Designing a nanobody against a cupin domain-containing protein

The target, a cupin domain-containing protein: MSDEPQAVPRFEWKPLTRPGCRGVESRLLVARQELVLSMLRFQPGGTIDEHAADHPVDVICLEGSGFISLEGRTHRFAAGHSMLWPPGLLHRLWTDRHQMLTLMSERP

The starting nanobody, numbered sequentially along its chain: QVQLQESGGGLVQAGGSLRLSCAASGTIYNPRNMGWYRQAPGKEREFVATIYKRLIPYYADSVKGRFTISRDNAKNTVYLQMNSLKPEDTAVYYCAVAIKNPDGDSLSDRYWGQGTQVTVSS

All structures and binding effects described here are computed predictions, not measurements.

The first design changes Y to L at position 58, in the binder's CDR2, where the tyrosine rests against target P56, L84, P86 and P87. Predicted binding is much weaker. No reliable binding mode emerges, perhaps because leucine lacks the flat face that suits this proline-rich patch.

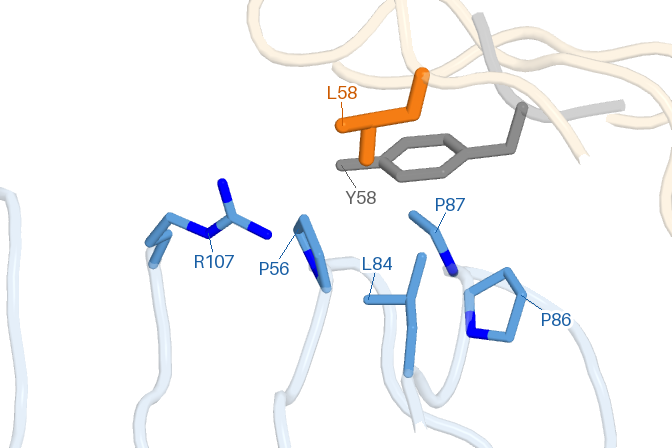
Y to L at position 58 near target P56, L84, P86 and P87, with the old side chain gray, the new one orange and the target blue. Dashes in these pictures mark polar contacts in a single prediction; only those that persist from model to model count as bonds in the text.

The next design changes Y to F at position 58, against the same patch. This is predicted to stabilize the complex, and it becomes the parent sequence. Phenylalanine keeps the tyrosine's partners, suggesting that the ring matters and the hydroxyl is unhelpful. Nearby, binder R54 replaces K53 in hydrogen bonding to the backbone of target P108, and binder Y52 loses touch with target D54.

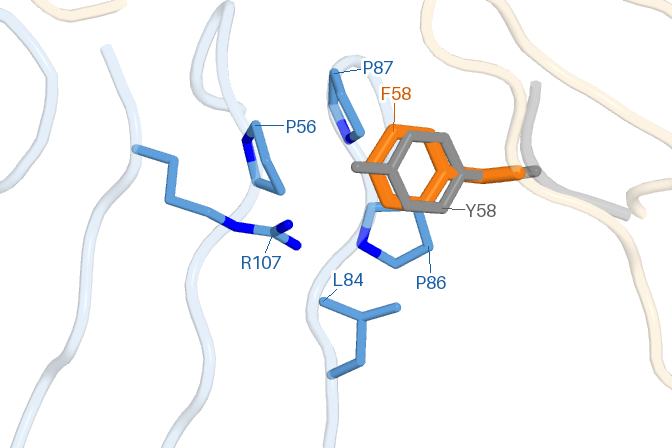
Y to F at position 58, with target P56, L84, P86 and P87.

In CDR3, R to S at position 110 replaces an arginine that forms a salt bridge with target E71. The design is predicted to bind far more weakly, and its placement is uncertain. Serine is short and neutral, so the lost charge pair is a likely cause.

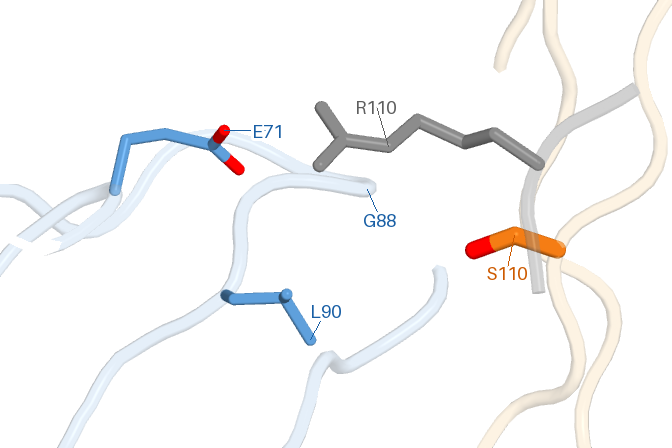
R to S at position 110, with target E71, G88 and L90.

Binder Y52, in CDR2, touches target H55, P56 and P87 and hydrogen bonds to the backbone of target R107. Mutating Y to H at position 52 is predicted to destabilize the complex greatly. The model cannot settle on an arrangement; the smaller ring probably cannot both cover the prolines and reach that backbone.

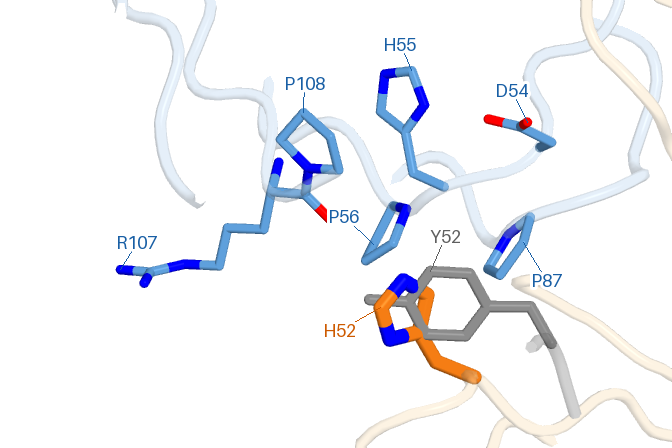
Y to H at position 52, with target H55, P56, P87 and R107.

F to S at position 58 replaces the ring lying on target P56, L84, P86 and P87. Predicted binding is far weaker, with no dependable docking. A small polar side chain presumably leaves this nonpolar patch uncovered.

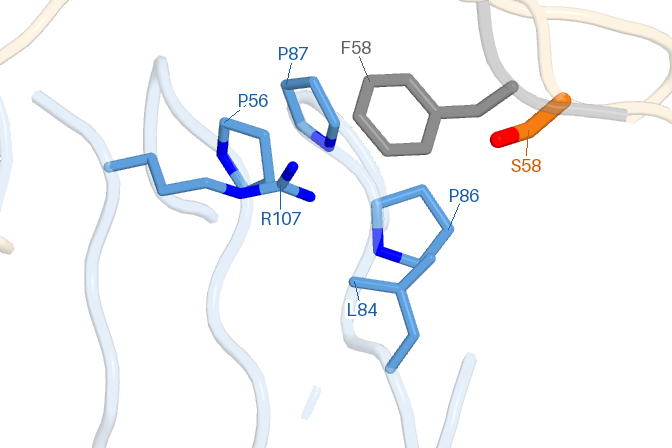
F to S at position 58, with target P56, L84, P86 and P87.

Y to N at position 52 again alters the residue spanning target H55, P56, P87 and the R107 backbone. This design is predicted to bind much more weakly and has no well-defined position on the target. Asparagine can hydrogen bond, but likely lacks the necessary reach and surface.

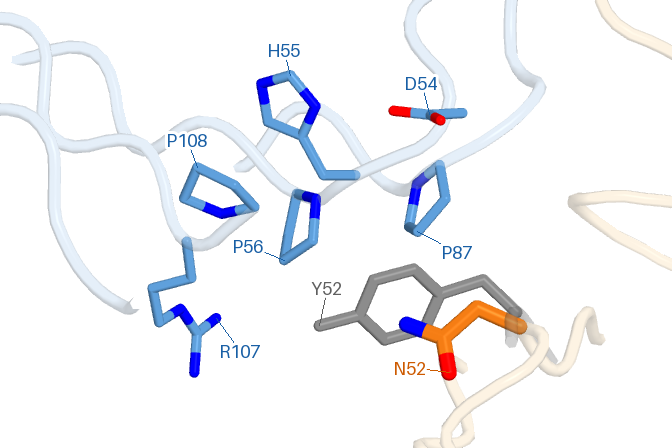
Y to N at position 52, overlaid on the parent's pose, with target H55, P56, P87 and R107.

Y to E at position 52 puts an acid in place of that same tyrosine. Predicted binding is weaker. Glutamate retains only target P87, while binder R54 picks up the target R107 backbone and binder Y37 meets target E71. These may partly compensate, but no replacement tried matches tyrosine.

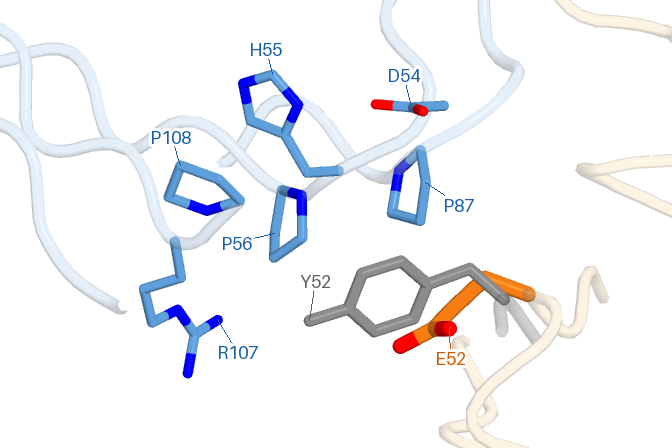
Y to E at position 52, with target H55, P56, P87 and R107.

In CDR1, N to V at position 33 replaces an asparagine that touches target G88 and hydrogen bonds to the backbone of target P87. The mutation is predicted to stabilize the complex greatly and joins F58 in the parent sequence. Valine sits against target D54, P87 and G88. Binder T50 now bonds to the P87 backbone and binder F47 reaches target P86, although binder L107 loses a backbone hydrogen bond to target A52. A compact nonpolar group seems to fit more snugly while a neighbor satisfies the backbone.

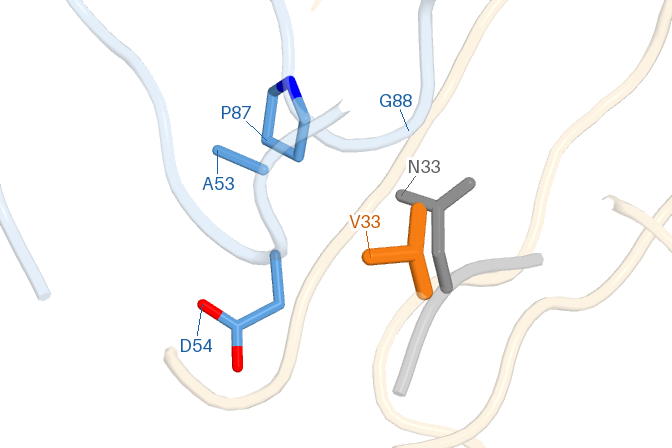
N to V at position 33, with target D54, P87 and G88.

I to R at position 56 changes a CDR2 residue with no lasting target contact. Predicted binding becomes much weaker. Arginine gains a salt bridge with target E34, but binder V33 loses target P87 and G88, and binder T50 loses its hydrogen bond to P87. The new charge pair apparently comes at the expense of the central fit.

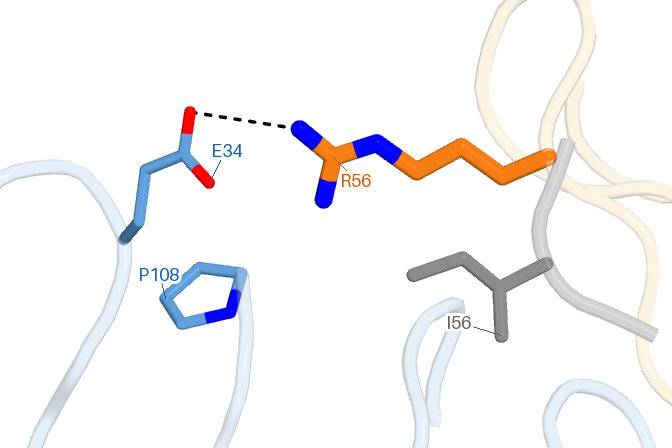
I to R at position 56, with target E34 and P108.

F to W at position 58 enlarges the ring facing target P56, L84, P86 and P87. The design is predicted to bind far more weakly. Tryptophan touches the same residues, while binder F47 loses target P86. Crowding is possible, though the contacts alone do not explain so large an effect.

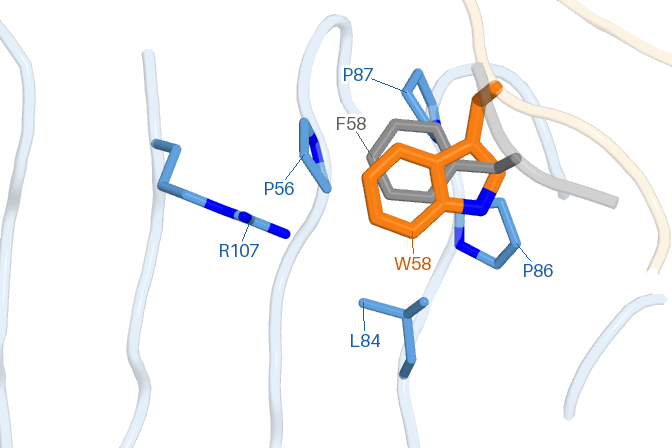
F to W at position 58, with target P56, L84, P86 and P87.

Binder L107, in CDR3, lies along target A52, A53 and D54. L to Q at position 107 is predicted to destabilize the complex severely. Glutamine touches target H51 instead. New hydrogen bonds to the target backbone appear elsewhere, but binder V33, F47 and T50 lose contacts along target P86 to G88. The polar amide probably suits the alanines poorly, letting the binder shift.

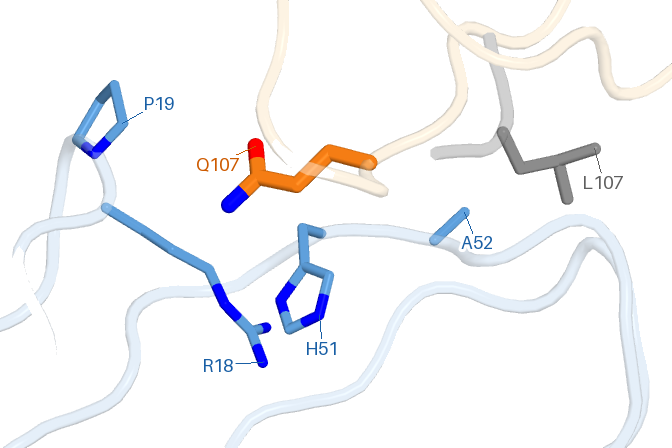
L to Q at position 107, with the parent overlaid on the new pose, near target H51 and A52.

V to Y at position 33 replaces the valine nestled against target D54, P87 and G88. Predicted binding is much weaker. Tyrosine keeps P87 and G88 but not D54. Binder T50 and F47 lose target P87 and P86, respectively, although binder R110 gains target L90. The ring is probably too bulky for this space.

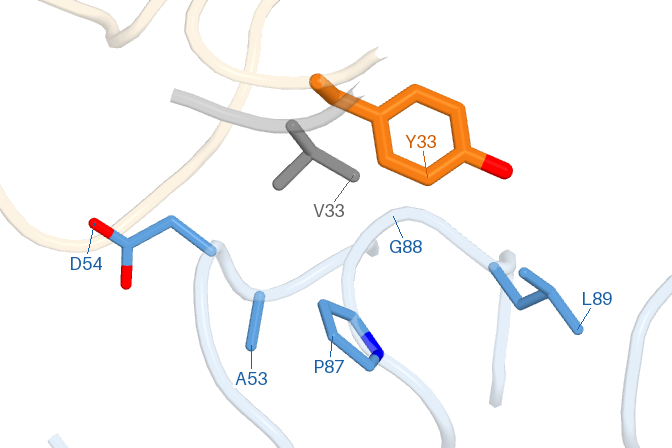
V to Y at position 33, with target D54, P87 and G88.

S to Y at position 108 changes a CDR3 residue that has no persistent target partner. This design is predicted to bind more weakly. Tyrosine covers target A52, A53 and D54 and hydrogen bonds to D54, but binder K100 loses its salt bridge to D54, binder L107 loses A52, and binder F47 loses target P86. The ring seems to compete for an already occupied surface.

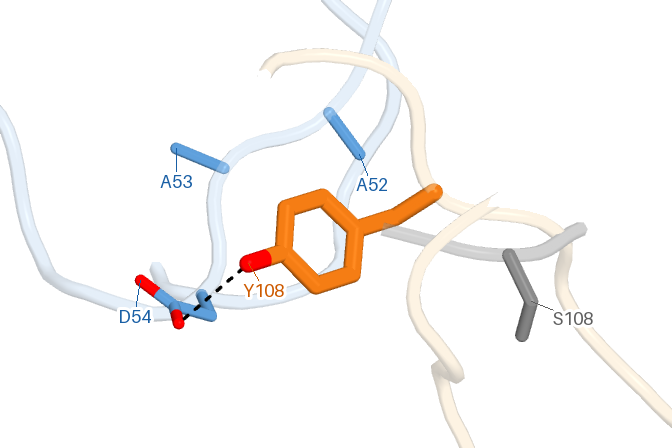
S to Y at position 108, with target A52, A53 and D54.

Binder R54, in CDR2, touches target E34 and hydrogen bonds to the backbone of target P108. R to Q at position 54 is predicted to destabilize the complex strongly. Glutamine makes no sustained contact. Binder K53 takes over the P108 bond, but binder V33 and T50 lose contacts along target P87 to L89. Arginine's length and charge may help hold the whole binder in place.

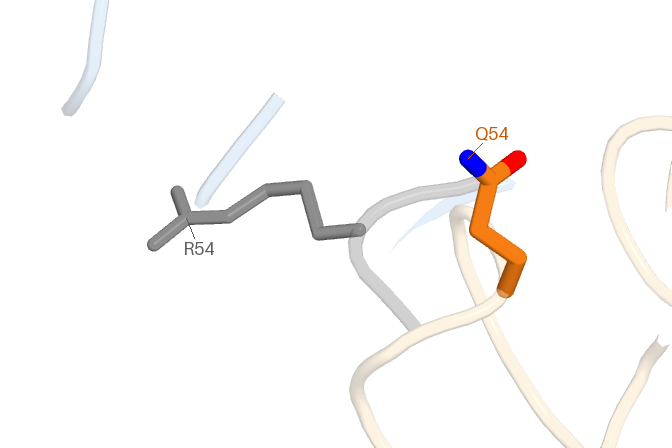
R to Q at position 54, with the parent overlaid on the new pose and no target residue close enough to draw.

L to M at position 107 swaps the leucine beside target A52, A53 and D54. Predicted binding is essentially unchanged, and the parent sequence keeps leucine. Methionine retains A53 and D54, suggesting that a similarly sized nonpolar side chain can serve.

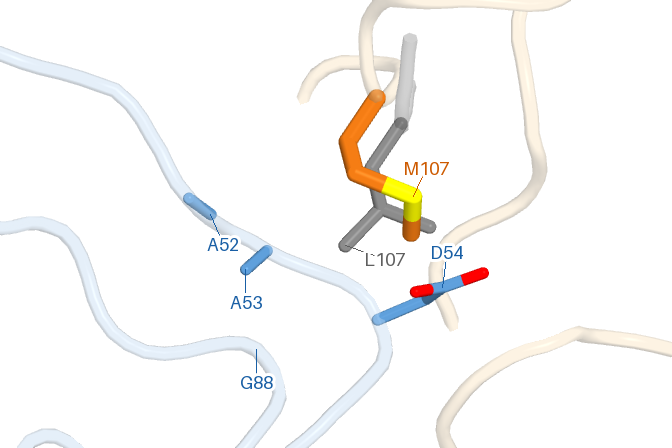
L to M at position 107, with target A52, A53 and D54.

R to D at position 54 reverses the charge beside target E34 and P108. The design is predicted to bind far more weakly, with no trustworthy arrangement. Like glutamine, aspartate lacks arginine's reach and positive charge, and it may also repel E34.

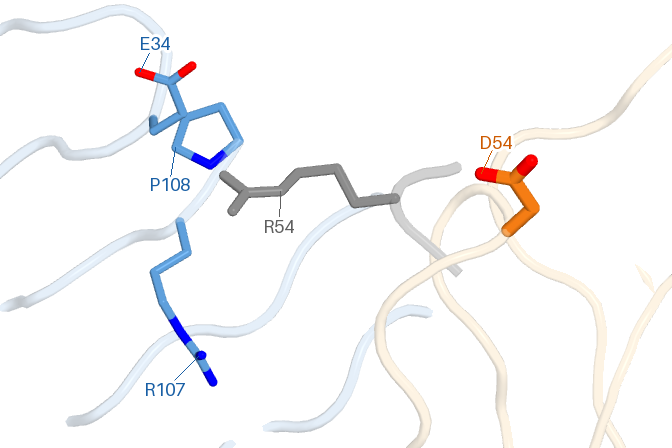
R to D at position 54, overlaid on the parent's pose, with target E34, R107 and P108.

The best design carries Y to F at position 58 and N to V at position 33. Its interface is modelled with confidence, and it is predicted to bind much more tightly than the starting nanobody.

Its sequence is: QVQLQESGGGLVQAGGSLRLSCAASGTIYNPRVMGWYRQAPGKEREFVATIYKRLIPFYADSVKGRFTISRDNAKNTVYLQMNSLKPEDTAVYYCAVAIKNPDGDSLSDRYWGQGTQVTVSS

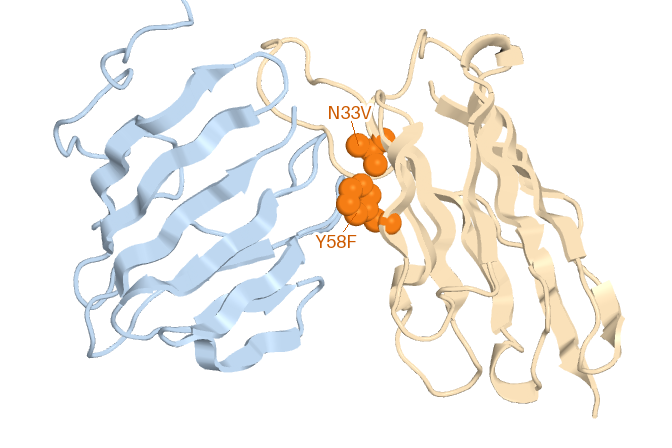
The final complex, with the target pale blue, the binder pale orange and the mutated side chains as orange spheres.

The predictions favor closely fitted coverage of the target's proline-rich loops. That means phenylalanine at binder position 58 over target P56, L84, P86 and P87, tyrosine at 52 reaching the target R107 backbone, and a compact valine at 33 beside target P87 and G88. Binder Y37, F47 and T50, not themselves varied, extend this surface along target P86 to L89. Binder position 107 favors leucine or methionine against target A53 and D54.

Around this core, the predictions favor positive side chains near the target's acids: binder R110 at E71 and binder R54 at E34 and the P108 backbone. Binder R32 and K100 pair with target D54, though neither was tested by mutation. Avoid replacing the aromatic rings at binder positions 52 and 58 with smaller or polar groups, oversizing 33 or 58, putting a polar amide at 107, or adding contacts from 56 or 108 that displace those already present.